A nanobody against a bacterial excinuclease ABC subunit C

The starting design was a nanobody that sat across a helix and a neighbouring strand of its target, bacterial excinuclease ABC subunit C, possibly represented here by a single domain. All structures and binding effects described below came from computation, and none was measured in a laboratory.

Target sequence: MYYVYLIRSDAHAAQRYVGFTTDLKKRLAAHNAGKSLHTAKYRPWSLVSYHAFADKRRAQEFEHYLKSGSGKAFANKRFW

Starting nanobody sequence: EVQLVESGGGLVQAGGSLRLSCVASGITLGDFSNAWYRQPPGNERDWVATISDDITYYADSVKGRFTVSRDNAKNTLYLQMNSLEPEDTATYYCWDVLSGIWGQGTLVTVSS

Residues are numbered sequentially along each chain, not by an antibody convention. In the binder's CDR1, Phe32 lay among the target's Leu24, Lys25, Leu28, Leu47 and Tyr50. CDR2 followed the helix, with Ile55 against target Lys26, Thr50 against target Ala29, and Tyr57 spread over target Ala29, Ala30, Ala33 and Lys35.

In CDR3, Trp95 rested on the target's Asn32, Pro44, Trp45 and Ser46, while Val97 made a backbone-to-backbone hydrogen bond with target Leu47. The framework also took part: Tyr37 and Trp102 met target Pro44, Trp102 hydrogen-bonded to target Asp10, and Trp47 touched target Ala33. Each candidate was built on the current lead, initially this design, and compared with it.

1. With tryptophan in place of Asp31 and aspartate in place of Ser52, the binder ranked better. In CDR2, Ser52 had only grazed the target's Lys25 and Ala29, whereas Asp52 lay against Lys25 and formed a salt bridge with it. Position 31 kept its hydrogen bond to the same lysine, a backbone interaction that needs no particular side chain. The new charge pair was the likelier source of the gain, although neither mutation was tried alone. Both were carried forward in the current lead.

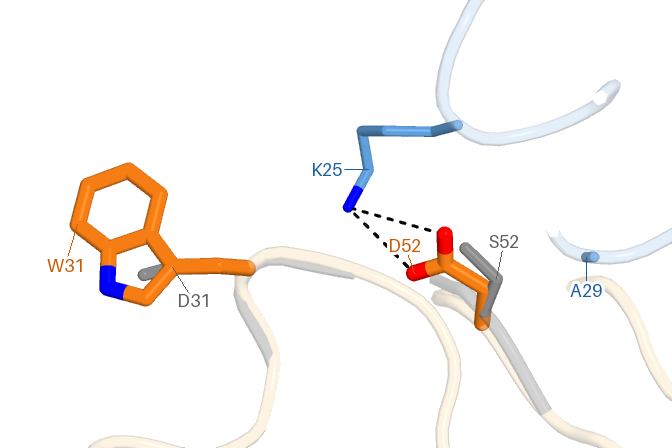
Aspartate in place of Ser52 and tryptophan in place of Asp31 near target Lys25 and Ala29, with old side chains gray, new ones orange and target residues blue. The close-ups each come from a single predicted structure, whose polar contacts are dashed; the text counts only contacts that most of the models share.

2. Methionine in place of Trp31, together with glutamine in place of Asp53, gave a far poorer predicted binder. In the current lead, both positions engaged target Lys25, Trp31 through its backbone and Asp53 through a salt bridge. The candidate could not be placed reliably on the target. Glutamine can form hydrogen bonds but has no negative charge to offer a lysine, which may have mattered, though the methionine could also have contributed.

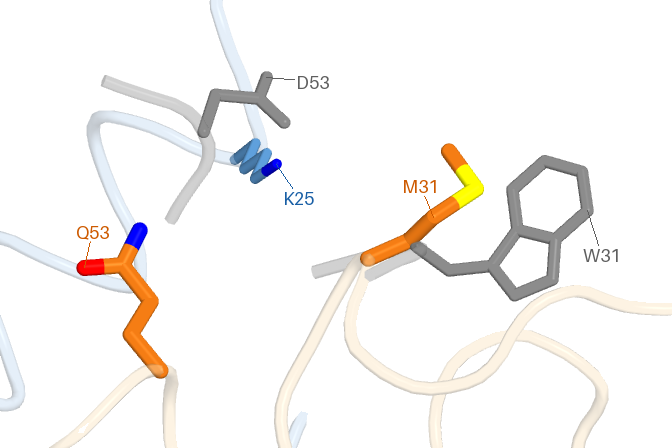
Methionine in place of Trp31 and glutamine in place of Asp53, shown with target Lys25.

3. Tryptophan in place of Phe32 and proline in place of Tyr57 were predicted to diminish binding sharply. No dependable arrangement of the complex emerged. Phe32 had occupied the largely hydrophobic patch around target Leu24, Leu28 and Leu47, where a larger ring system might not fit. Proline removed the aromatic face that Tyr57 had laid along the target helix and also restricted the backbone. Either mutation could have accounted for the result.

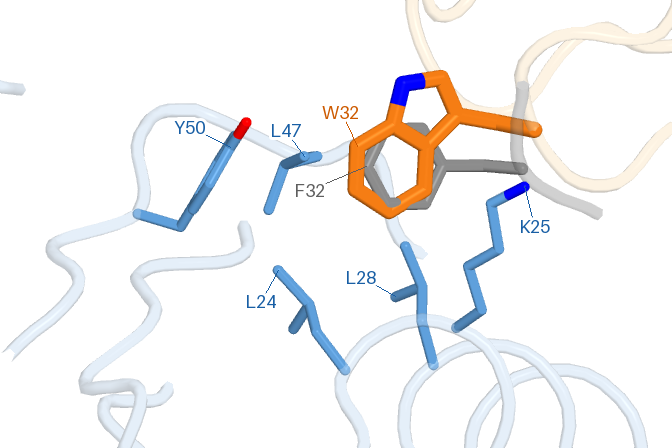
Tryptophan in place of Phe32, with target Leu24, Lys25, Leu28, Leu47 and Tyr50.

4. The candidate carrying arginine in place of Leu98 ranked far worse. This CDR3 leucine had made only marginal contact with target Leu47, yet without it the model had no convincing binding mode. So slight a contact did not explain so large a loss. A long, positively charged side chain may have been unsuitable beside the target's leucine, or may have altered the shape of the loop.

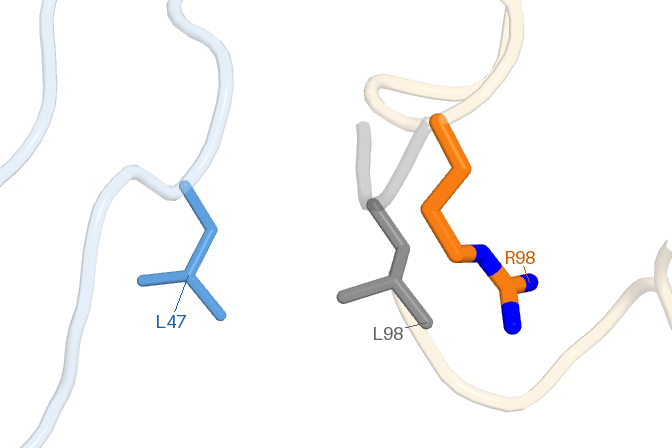
Arginine in place of Leu98 near target Leu47, with the candidate superimposed on the current lead's pose.

5. Glycine in place of Thr50 and asparagine in place of Leu98 made the nanobody a much poorer predicted binder. Its position on the target became uncertain. Glycine removed the side chain that had touched target Ala29, and asparagine put a polar amide where leucine had brushed target Leu47. Both mutations reduced the available nonpolar surface, a plausible cost that could not be apportioned between them.

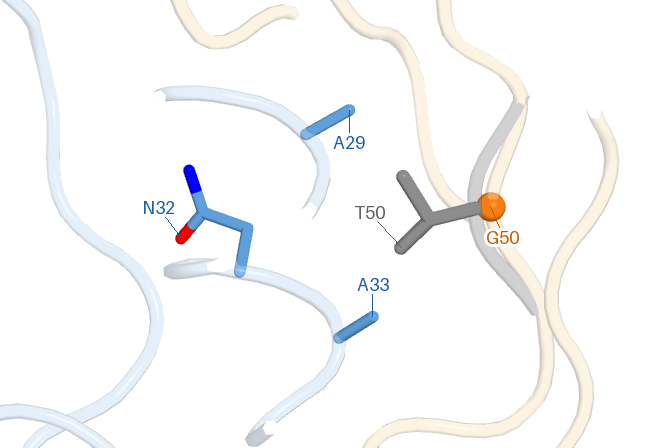
Glycine in place of Thr50 near target Ala29, Asn32 and Ala33, with the candidate overlaid on the current lead's pose.

6. Alanine in place of Gly30, lysine in place of Ser33 and serine in place of Val97 together ranked far worse. Gly30 had made a backbone hydrogen bond to target Lys25, Ser33 had sat against target Ala29, and Val97 had touched target Ser46 while bonding to the backbone of target Leu47. The candidate yielded no trustworthy pose. A long lysine may have crowded the helix where a small serine fitted, but the other mutations, which could have affected backbone bonding in their loops, were also possible causes.

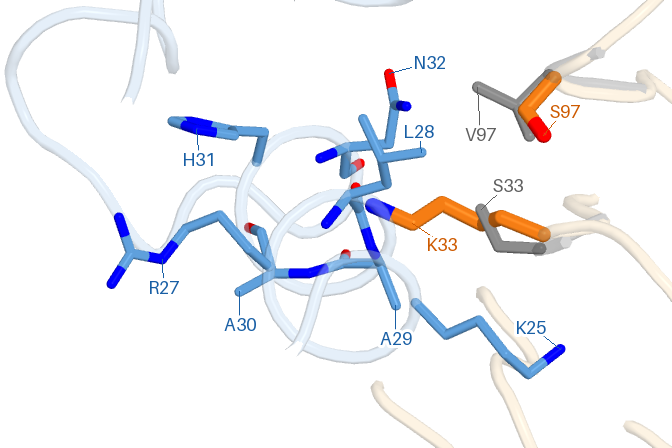
Lysine in place of Ser33 and serine in place of Val97, overlaid on the current lead's pose, with target residues including Lys25, Leu28, Ala29 and Asn32.

7. Valine in place of Thr50, valine in place of Ile55 and alanine in place of Val97 were predicted to boost binding. Whereas Thr50 had touched target Ala29, Val50 also reached target Asn32 and Ala33. Valine resembles threonine in shape but has a methyl group instead of a hydroxyl, which probably suited this alanine-rich face. Val55 preserved the contact with target Lys26, and Ala97 gave up the contact with target Ser46 but retained the backbone bond to target Leu47. The gain belonged to the set as a whole, and all three mutations entered the current lead.

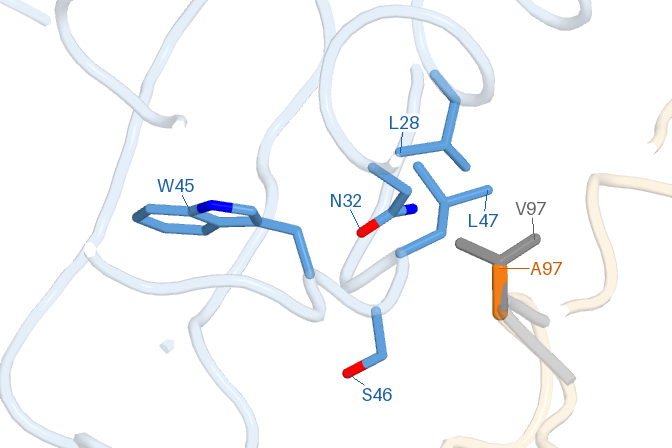
Alanine in place of Val97, with target Leu28, Asn32, Trp45, Ser46 and Leu47.

8. Aspartate in place of Tyr57, on its own, produced a far poorer predicted binder. The tyrosine had covered target Ala29, Ala30 and Ala33 and extended to Lys35, and the mutant found no well-defined seat on the target. Alanines on a helix present a flat, nonpolar surface that suits an aromatic ring. A short carboxylate presumably could not replace that cover, even with a target lysine nearby.

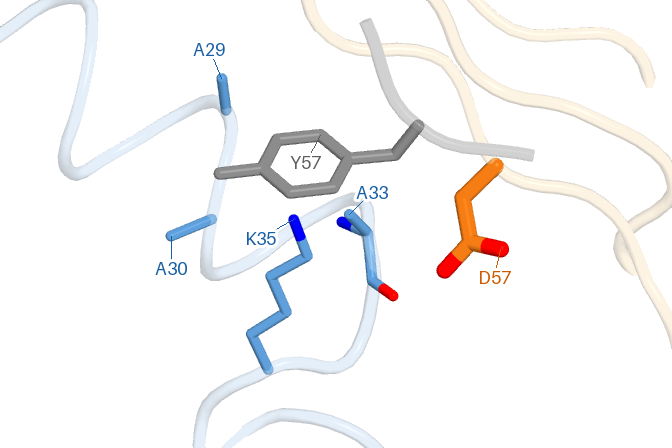
Aspartate in place of Tyr57, with target Ala29, Ala30, Ala33 and Lys35.

9. A candidate with glutamine in place of Asn34, isoleucine in place of Thr56 and glycine in place of Ala97 ranked much worse. The modelled complex was unreliable. Neither Asn34 nor Thr56 had been in consistent contact with the target, while Ala97 had supplied the backbone bond to target Leu47. Glycine can make that bond too, but its flexibility may have loosened CDR3. Indirect effects from the other mutations could not be excluded.

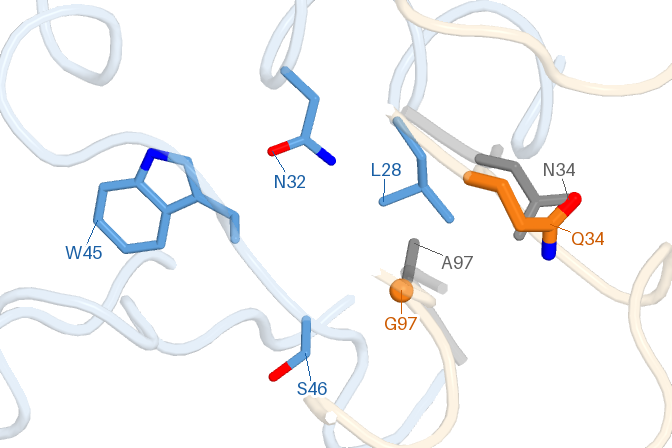
Glycine in place of Ala97 and glutamine in place of Asn34, with target Leu28, Asn32, Trp45 and Ser46.

10. Glycine in place of Ser33 and glutamine in place of Leu98 were predicted to diminish binding. Ser33 had rested on target Ala29, but Gly33 made no lasting contact with the target. Gln98 skimmed target Leu47 much as leucine had. The visible loss was thus at position 33, suggesting that a small side chain was useful there, although the polar residue at 98 may have shared the cost.

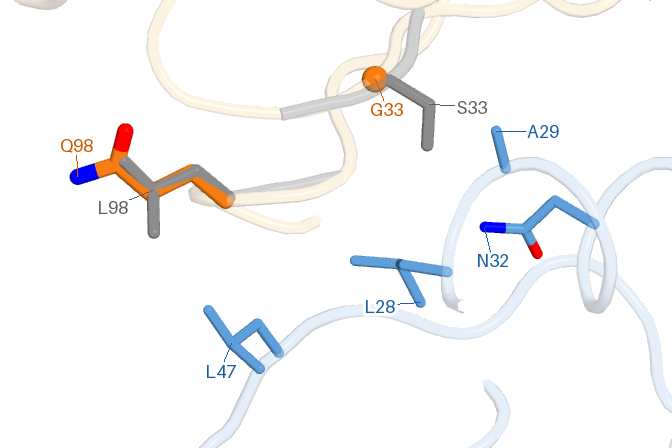
Glycine in place of Ser33 and glutamine in place of Leu98, with target Leu28, Ala29, Asn32 and Leu47.

11. With histidine in place of Phe32 and phenylalanine in place of Val50, the nanobody ranked far worse. No credible bound geometry was obtained. Histidine brought a more polar ring to the leucine-rich target patch that Phe32 had filled. Phenylalanine added considerable bulk where Val50 had fitted against target Ala29, Asn32 and Ala33. A mismatch of polarity, of size or of both could have been responsible.

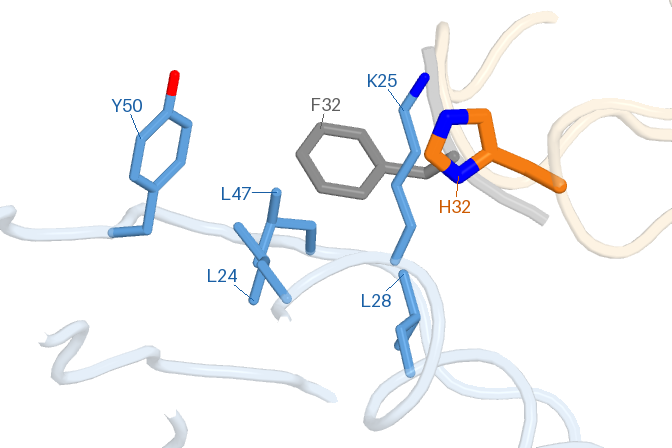
Histidine in place of Phe32, with target Leu24, Lys25, Leu28, Leu47 and Tyr50.

12. Tryptophan in place of Val50 was predicted to diminish binding greatly. The compact contact with target Ala29, Asn32 and Ala33 gave way to a complex that could not be modelled with confidence. Since this was the only mutation, it suggested that space beside the helix was limited and that hydrophobicity alone was not enough. That reading also fitted the earlier candidates bearing valine and phenylalanine at this position.

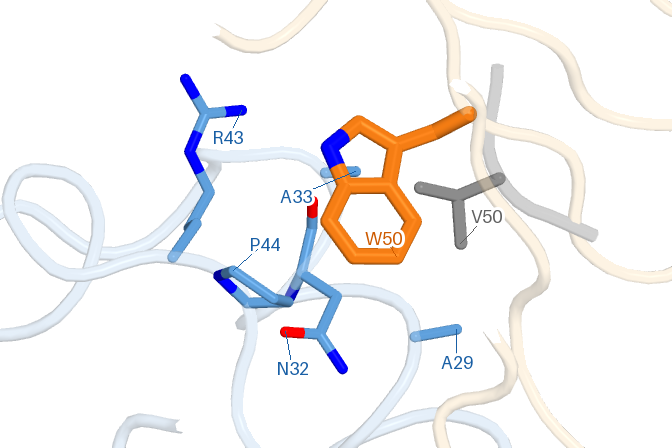
Tryptophan in place of Val50, with target Ala29, Asn32, Ala33, Arg43 and Pro44.

13. Glutamine in place of Asn34, as a single mutation, gave a better predicted binder. Neither amide had a persistent contact with the target, but elsewhere the binder's Ala97 gained a contact with target Leu28. The longer side chain may have adjusted packing within the nanobody and shifted CDR3, an indirect effect that the contacts could only suggest. The result also implied that candidate 9 had suffered from Ile56, Gly97 or the combination, rather than from Gln34 alone. Gln34 was kept in the current lead.

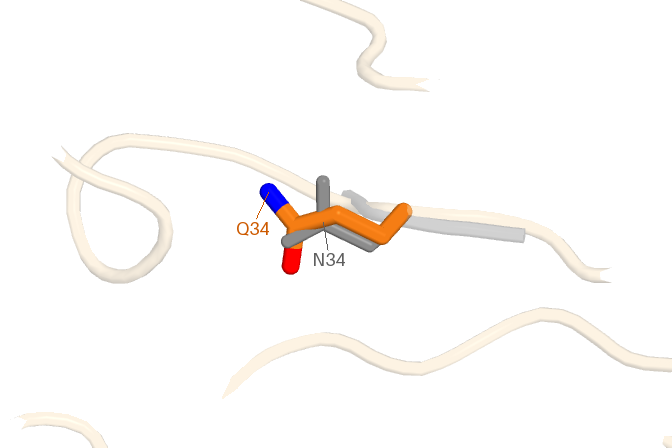
Glutamine in place of Asn34, with no target residue close enough to be drawn.

14. The binder ranked far worse with leucine in place of Gly100. This CDR3 glycine had lain at the fringe of the interface, just reaching target Asp10 and Ser46, and the leucine version had no reliable placement. Glycine takes up little room and permits backbone angles that other residues resist. Leucine may therefore have crowded these polar target residues or distorted the loop.

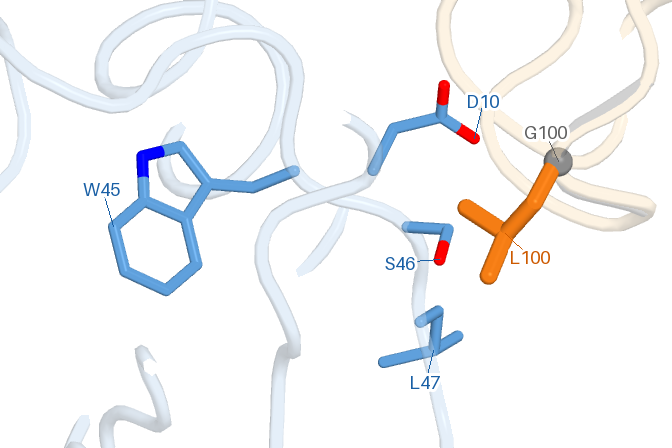
Leucine in place of Gly100, overlaid on the current lead's pose, with target Asp10, Trp45, Ser46 and Leu47.

15. Proline in place of Asp53 was predicted to diminish binding severely. Where the aspartate had formed a salt bridge with target Lys25, proline scarcely reached it. The binder's Asp52 also lost both its salt bridge and its packing against that lysine, gaining a contact with target Ala29 instead, and Gly30 lost its backbone hydrogen bond to Lys25. One mutation thus undid much of a network, probably by removing a charge and reshaping CDR2 at once.

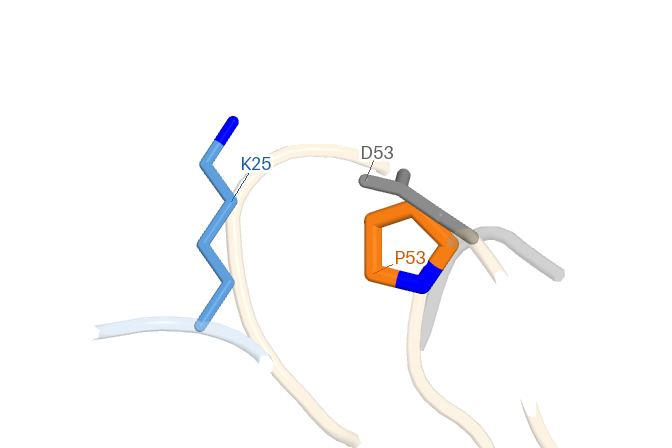
Proline in place of Asp53, shown with target Lys25.

16. Serine in place of Tyr57, combined with tyrosine in place of Trp95, made a much poorer predicted binder. The way it sat on the target was left unresolved. Serine removed the ring that had covered the target helix, as proline and aspartate had done before. Tyrosine offered a smaller surface than Trp95 had spread over target Asn32, Pro44, Trp45 and Ser46. Because the mutations came together, the cost of the change at 95 remained unknown.

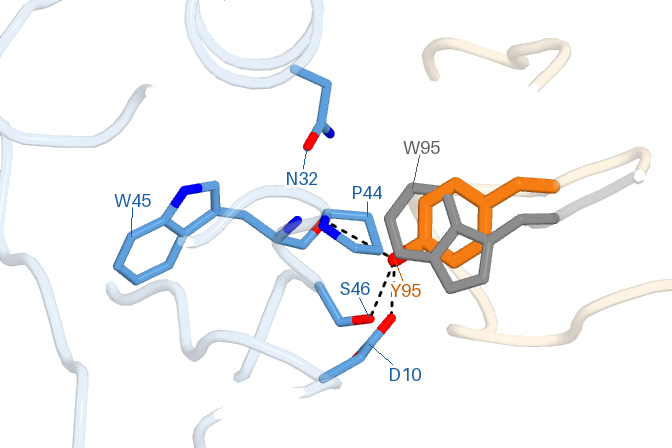
Tyrosine in place of Trp95, with target Asp10, Asn32, Pro44, Trp45 and Ser46.

The best design overall was candidate 13, which ranked far better than the starting nanobody and had a confidently predicted interface. It differed from the start by Trp31, Gln34, Val50, Asp52, Val55 and Ala97. One potentially unfavorable feature was the binder's framework Arg70, whose positive charge lay close to that of target Lys25.

Final nanobody sequence: EVQLVESGGGLVQAGGSLRLSCVASGITLGWFSQAWYRQPPGNERDWVAVIDDDVTYYADSVKGRFTVSRDNAKNTLYLQMNSLEPEDTATYYCWDALSGIWGQGTLVTVSS

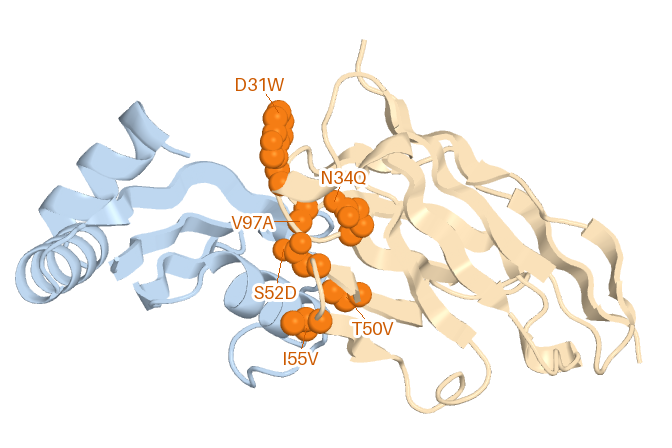
The whole final complex, with the target pale blue, the binder pale orange and the side chains that differ from the start shown as orange spheres.

The predictions favored a binder that met target Lys25 with aspartates at 52 and 53, supported by backbone hydrogen bonds from 30 and 31. Along the target's alanine-rich helix, they favored a small side chain at binder position 33, compact nonpolar residues at 50 and 55, and the broad ring of Tyr57. The binder's Phe32 covered the target's leucine patch, while Trp95, Tyr37 and Trp102 gathered around target Pro44. These aromatics appeared worth keeping, though none was changed in isolation. In CDR3, the preferred pattern was alanine at 97, with its backbone bonded to target Leu47, leucine at 98 and glycine at 100, and away from the contact surface glutamine was preferred at 34.

The clearest things to avoid, on these predictions, were tryptophan at binder position 50, proline at 53, aspartate at 57, arginine at 98 and leucine at 100. More broadly, the models favored negative charge directed at target Lys25, nonpolar side chains sized to the helix, and caution with loop residues even where they hardly touched the target.